Scientist: The target is the CRISPR-associated protein Cse2 from Thalassospira, and the binder is a nanobody.

Target sequence: MTLTDIIPKLASHLGGLPLGDLAELRRQQVKGPGAPAFWRLASQYGFLHQPVEPWVAITKIMAILTPRAAQGDAGSLHSRSYPLGRALCDGGQSGWVSGANAMPVFSEARLARLIALPFNRRAEGLERAVRMIANKRDKNIGIDCFDIANLLLSDDPSHIQKLSKAYYGRLDAATNPKGN

Starting design: QVQLVESGGGLVQAGDSLRLSCAASGRTSYYYVMGWFRQALGKEREFVAVIEWYGGSTYYTDSVKGRFTISRDNAKNTVYLQMNSLKPEDTAVYYCARDLDFDTKRGRFPEDNVYWGQGTQVTVSS

Predicted complex (target, then binder):
Amino acid sequence: MTLTDIIPKLASHLGGLPLGDLAELRRQQVKGPGAPAFWRLASQYGFLHQPVEPWVAITKIMAILTPRAAQGDAGSLHSRSYPLGRALCDGGQSGWVSGANAMPVFSEARLARLIALPFNRRAEGLERAVRMIANKRDKNIGIDCFDIANLLLSDDPSHIQKLSKAYYGRLDAATNPKGN
Amino acid sequence: QVQLVESGGGLVQAGDSLRLSCAASGRTSYYYVMGWFRQALGKEREFVAVIEWYGGSTYYTDSVKGRFTISRDNAKNTVYLQMNSLKPEDTAVYYCARDLDFDTKRGRFPEDNVYWGQGTQVTVSS
């Protein structure tokens, strides 16, 4: 399986995990050896032979974003139509207030610090970022989980650039409503 | 920056074998896909074979299944394409490629940020 197959299936499976397994994934250390719940996922979804460190971080960060409440179908965590950078700006919230004084949920200063991190520190920075939006996001709005995986698996500058483009695209749309 | 250097192309007769090599240098990544695409004269570049680097899963276009084998040597950062039972329709420029991901259902890279080699010519005469 490639990321195209793994990430959507993983996102869907996390939504159905027992709360204890989900909590176990969330409390992993991003550079740690992986919890038992991690190794069961790695075996089931075809990343058992992948580098452990980035995949522990991916599963942890996706688990943080996965709702804890079992309120029936909350919608998928993963949606290709909602970039992570947009969610950092508007919090993944349908009711996020727009206008000249729109305030990003994850501030521009925090974004600047995240994108300036060296690649080997990106997992810690991204964990902090997603924790700021996890309890605020609308559970019916998915997030593009490929952005999470790409940021943690590759140091190609295009992934950081995509994050910034989506963030500032959302902020610009909020502060300059279409009329020009 | 990723640099890809192909070798092993040439002129052969139908039924012969060739082995292509592609050595990668530059950025390290925790995950990527490498493989081979080919472009025959007057045609679009098409997927031939890819390997998911760390897990070792392989994917082939239907016309080469059973004849071509993709493999990798992690220590040399090199991907290989063993081409057996070559046919005239296999004549093309063969490009090594690397990307973060590959869409196995559509037979293509999901984004356009692919690293390409210079290409190596394979010509199969009847």

How does the nanobody sit on it?

Colleague: All structures and binding effects here are computed predictions, with no measurements behind them. Numbering is sequential along each chain and follows no antibody scheme.

In CDR1, Y30 rests against target P51, P54, F119 and L153, Y31 lies against target L3, Q50 and L153, and R27 forms a salt bridge with target D155. In CDR2, E52 and Y54 meet target Q50, while Y59 reaches the target's N-terminus. In CDR3, D101 and the backbone of F102 hydrogen-bond to target T2 and T4, L100 leans on target N150 and S154, and Y115 bonds to target D156.

Scientist: Each replacement is judged against the parent, the best design so far. What does S to D at position 29 do?

Colleague: It is predicted to destabilize the complex greatly. This CDR1 serine hydrogen-bonds to the backbone of target L153, and the aspartate design has no reliable placement. Aspartate's side chain cannot donate such a bond, which may matter in this parent.

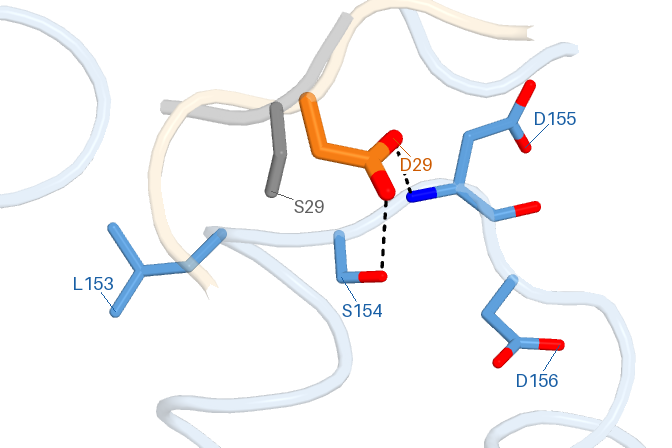
S to D at position 29, with the old side chain gray, the new one orange, and target L153, S154, D155 and D156 blue. In every panel, a dashed line is a polar contact in that particular model; the discussion ignores those that don't recur across predictions.

Scientist: What about E to G at position 111, in CDR3?

Colleague: The predicted complex is far less stable. The glutamate only grazes target R80 and N150, yet with glycine the binding mode becomes uncertain. Such light contacts explain little, though glycine could make the loop too flexible.

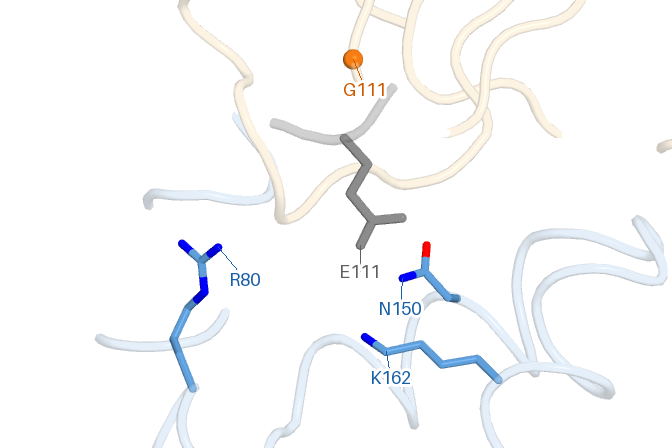
E to G at position 111, with target R80, N150 and K162.

Scientist: And D to S at position 103?

Colleague: That too is predicted to destabilize the complex severely, so the starting design remains the parent. This CDR3 aspartate just brushes target T4, and the serine design cannot be placed with confidence. The aspartate may help shape the loop that carries binder D101.

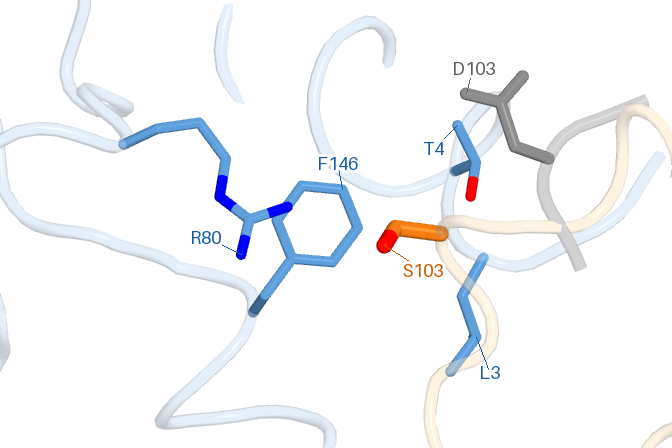
D to S at position 103, laid onto the parent's pose, with target L3, T4, R80 and F146.

Scientist: How does D to S at position 99 fare?

Colleague: It is predicted to stabilize the complex, and this design becomes the parent. Neither residue keeps steady contact with the target from this CDR3 position, but binder Y31 now also rests against target W55. The benefit looks indirect, perhaps through the way the loops settle together.

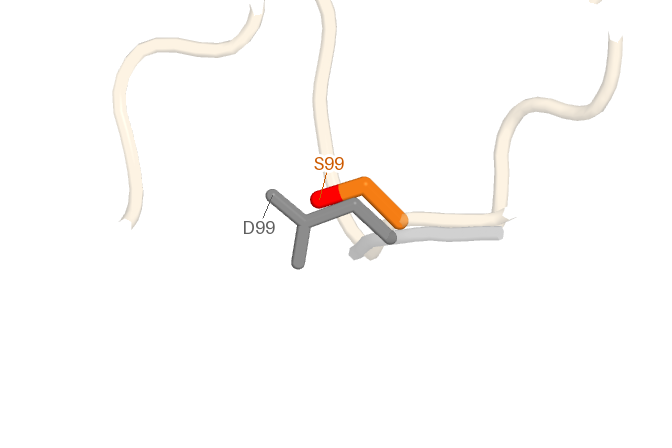
D to S at position 99, with no target residue close enough to draw.

Scientist: What happens with L to F at position 100?

Colleague: A large destabilization is predicted, so leucine stays. Phenylalanine keeps leucine's contacts with target N150 and S154 and adds L3 and L153. However, binder Y31 loses target W55, binder D101 loses its hydrogen bond to target T2, and binder D103 comes off target T4. The bulkier ring seems to gain contacts by displacing its neighbors.

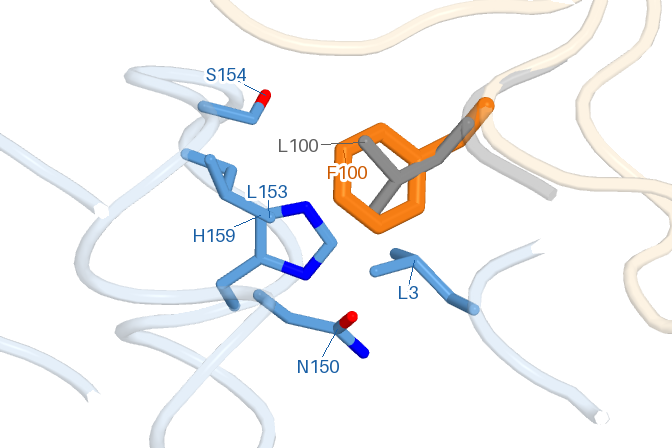
L to F at position 100, with target L3, N150, L153, S154 and H159.

Scientist: In CDR1, what about Y to I at position 31?

Colleague: The replacement is predicted to destabilize the complex sharply. Tyrosine nestles among target T2, L3, Q50, W55 and L153 and hydrogen-bonds to the L3 backbone. With isoleucine, no dependable arrangement emerges. It is hydrophobic, but presumably cannot make up for tyrosine's reach, flat ring and hydroxyl.

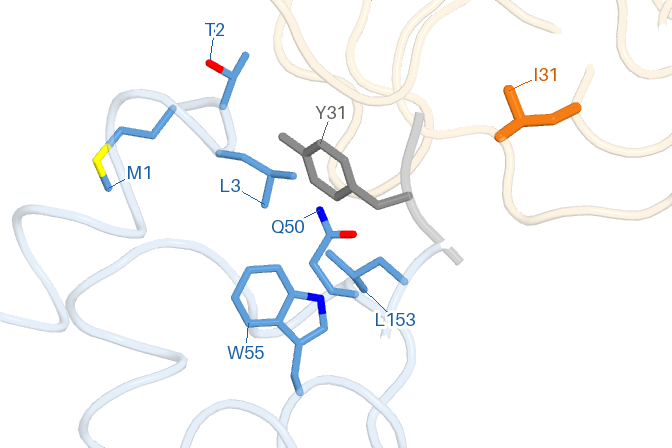
Y to I at position 31, laid onto the parent's pose, with target T2, L3, Q50, W55 and L153.

Scientist: What does S to D at position 29 do in the current parent?

Colleague: Here it is predicted to stabilize the complex, and it is carried forward alongside S99. In this parent the serine simply rests against target S154. Aspartate keeps that contact and hydrogen-bonds to target S154 and the backbone of D155, a good use of a carboxylate. Binder R27 moves its salt bridge from target D155 to D156, and binder Y31 loses touch with target T2.

The same replacement has the opposite predicted effect in the starting design, which differs only at position 99. Its value therefore depends on that position, possibly through a shift in how CDR1 sits.

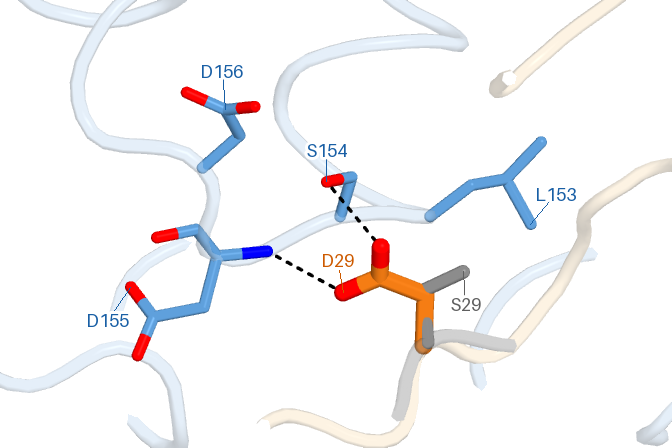
S to D at position 29, with target L153, S154, D155 and D156.

Scientist: And Y to M at position 30?

Colleague: Predicted stability is about the same, so the parent stays. Methionine covers target P51, P54, F119 and L153 as tyrosine does and keeps the backbone hydrogen bond with L153, although binder D29 loses its bond to target D155. This nonpolar patch apparently has no need of an aromatic ring.

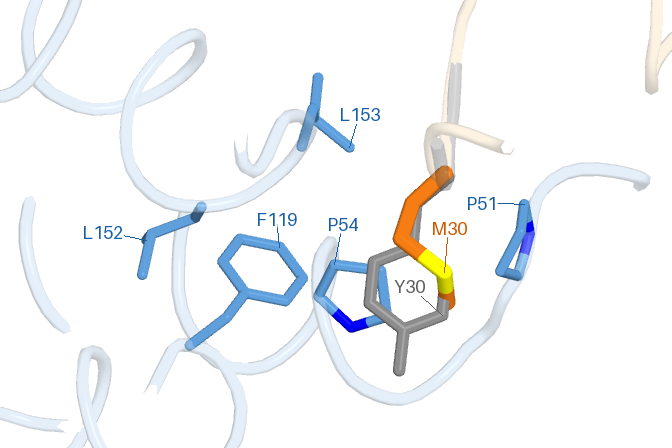
Y to M at position 30, with target P51, P54, F119, L152 and L153.

Scientist: What about Y to L at position 30?

Colleague: It is predicted to leave stability essentially unchanged, and tyrosine is retained. Leucine gives up target P51 but holds P54, F119 and L153, along with the backbone bond. Contact with P51 from this position seems dispensable.

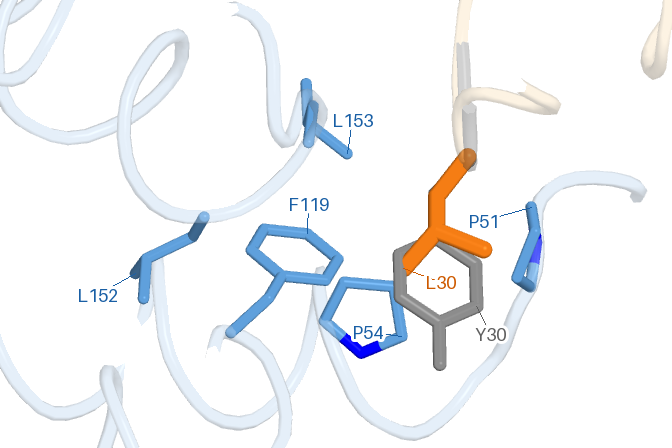
Y to L at position 30, with target P51, P54, F119, L152 and L153.

Scientist: And Y to V at position 30?

Colleague: Valine is predicted to destabilize the complex. The backbone bond and the contacts with target P54 and L153 survive, but those with P51 and F119 go. Since leucine tolerates losing P51, the likely problem is that the short, branched valine cannot reach F119.

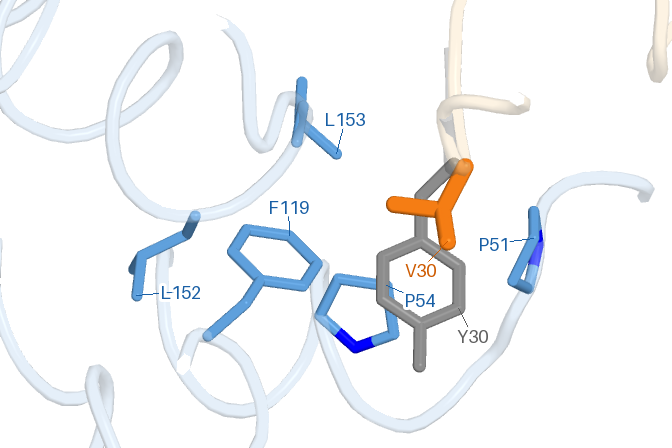
Y to V at position 30, with target P51, P54, F119, L152 and L153.

Scientist: How does Y to N at position 31 compare with the parent?

Colleague: The prediction is a less stable complex. Asparagine hydrogen-bonds to target Q50 and touches P51, abandoning tyrosine's contacts with target L3, W55 and L153. Binder E52 picks up target M1 and T2, and binder Y54 picks up target H49, while binder D29 and Y59 lose their links to target D155 and T2, respectively. The new contacts apparently cannot replace a ring seated among hydrophobic residues.

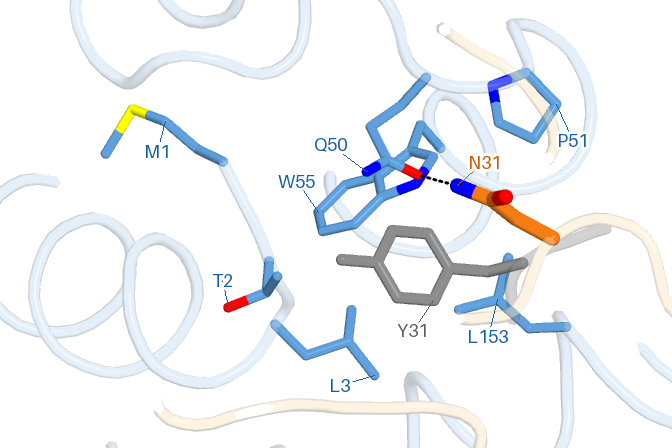
Y to N at position 31, with target L3, Q50, P51, W55 and L153.

Scientist: In CDR2, what does Y to G at position 54 do?

Colleague: It is predicted to destabilize the complex. Tyrosine lies against target P51, whereas glycine only skims target H49 and Q50. Binder S57 gains a hydrogen bond to the backbone of target M1, but binder Y31 loses its bond to target L3 and its contact with target W55. Aromatic rings pack well on proline, and this one may also help position Y31.

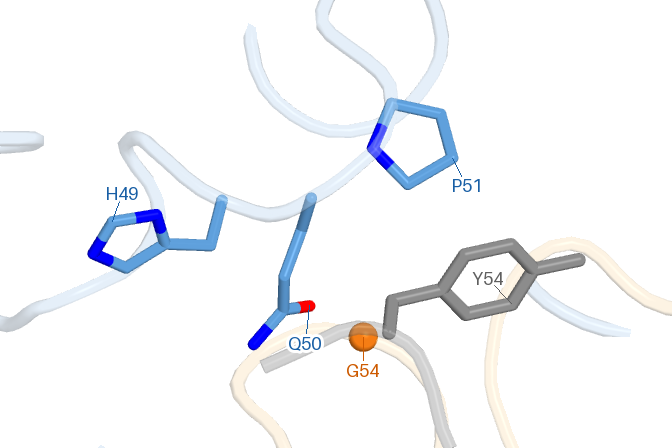
Y to G at position 54, with target H49, Q50 and P51.

Scientist: What comes of V to F at position 33?

Colleague: Predicted stability falls. This CDR1 valine has no lasting target contact, while phenylalanine reaches target T2. Binder Y31 gains a bond to the backbone of target M1 but leaves target W55, and binder Y59 and D101 lose their bonds to target M1 and T2, respectively. The ring probably crowds the network around the target's N-terminus.

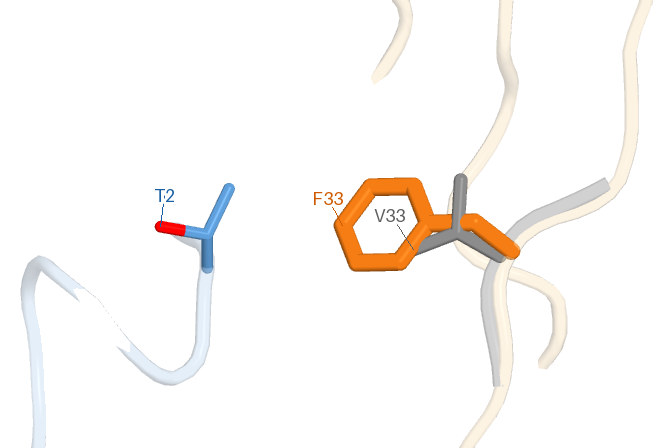
V to F at position 33, with target T2.

Scientist: And S to A at position 57?

Colleague: No real change in stability is predicted, and the parent is kept. This CDR2 serine hardly meets target M1, and alanine makes no steady contact, so the hydroxyl seems to contribute little.

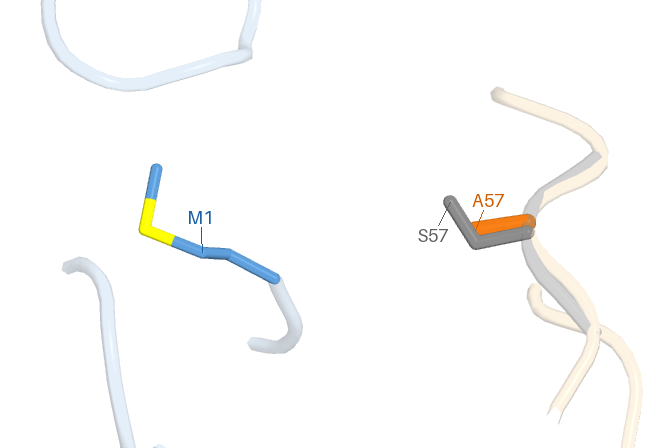
S to A at position 57, with target M1.

Scientist: Back in CDR3, what about D to L at position 103?

Colleague: It is predicted to destabilize the complex greatly. In this parent the aspartate rests against target T4, and the leucine design finds no convincing fit. Both a small polar residue and a larger hydrophobic one fare badly here, suggesting that the carboxylate matters, though the contacts do not show why.

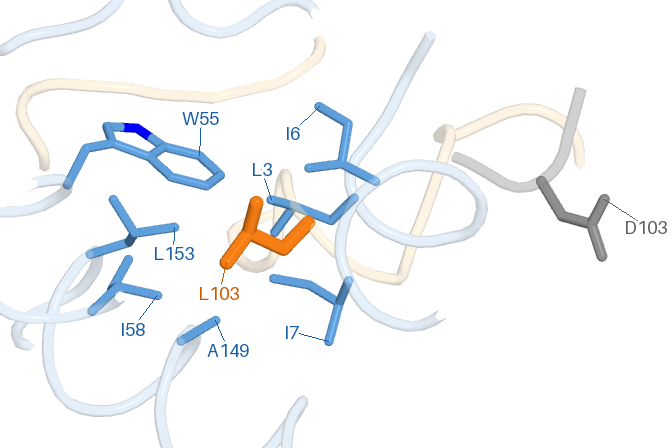
D to L at position 103, laid onto the parent's pose, with target L3, I6, I7, W55, I58, A149 and L153.

Scientist: What does N to Y at position 113 do?

Colleague: The complex is predicted to be much less stable. This CDR3 asparagine hydrogen-bonds to target D156 and S158, and with tyrosine the nanobody's placement is uncertain. The ring may be too large for this polar spot.

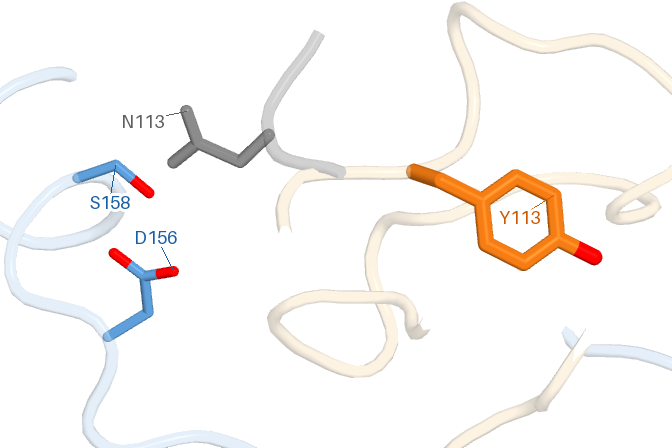
N to Y at position 113, laid onto the parent's pose, with target D156 and S158.

Scientist: And N to E at position 113?

Colleague: The predicted effect is roughly neutral, so asparagine stays. Glutamate loses the bonds to target D156 and S158 and brings its negative charge close to that of D156. The contacts do not explain the tolerance, but it suggests that lost hydrogen bonds alone would not account for the tyrosine result.

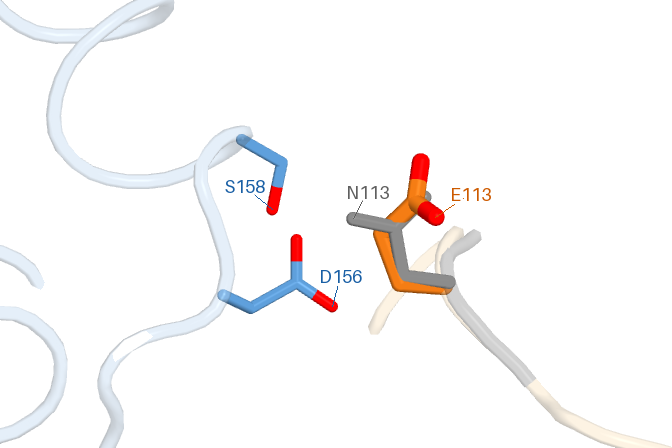
N to E at position 113, with target D156 and S158.

Scientist: Which design comes out best overall?

Colleague: The one combining D to S at position 99 with S to D at position 29. Together these replacements are predicted to stabilize the complex greatly relative to the start, and the interface is modelled with confidence.

Final design: QVQLVESGGGLVQAGDSLRLSCAASGRTDYYYVMGWFRQALGKEREFVAVIEWYGGSTYYTDSVKGRFTISRDNAKNTVYLQMNSLKPEDTAVYYCARSLDFDTKRGRFPEDNVYWGQGTQVTVSS

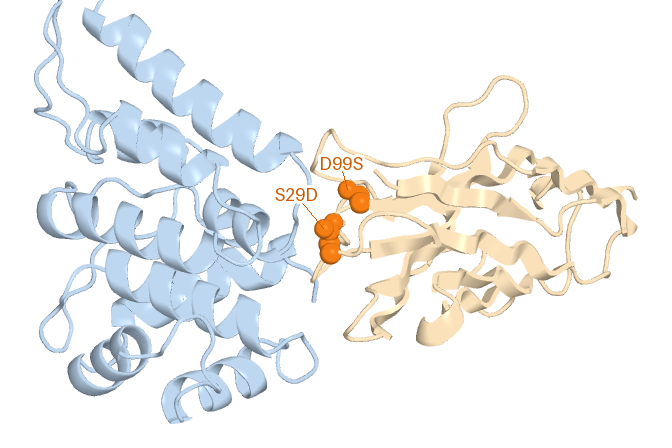
The whole final complex, with the target pale blue, the binder pale orange, and the changed binder side chains D29 and S99 as orange spheres.

Scientist: So what does this target want from a binder?

Colleague: The predictions favor a hydrophobic center held by CDR1, with hydrogen bonds on either side. Binder position 31 does best with tyrosine, set against target L3, W55 and L153. Position 30 accepts tyrosine, methionine or leucine, all long enough to reach target F119, and position 54 prefers tyrosine to glycine against target P51.

On one side, the best model has binder D101 bonding to the target's N-terminal segment, with D103 retained nearby. On the other, binder D29 and R27 engage the target loop from S154 to D156, but D29 is favored with serine at position 99 and strongly disfavored with aspartate there. Binder position 113 takes asparagine or glutamate, and position 57 serine or alanine.

The predictions argue against aromatic bulk at binder positions 33, 100 and 113, and against shrinking position 30 to valine. They also favor keeping binder D103 and E111, whose modest target contacts understate the predicted cost of replacing them.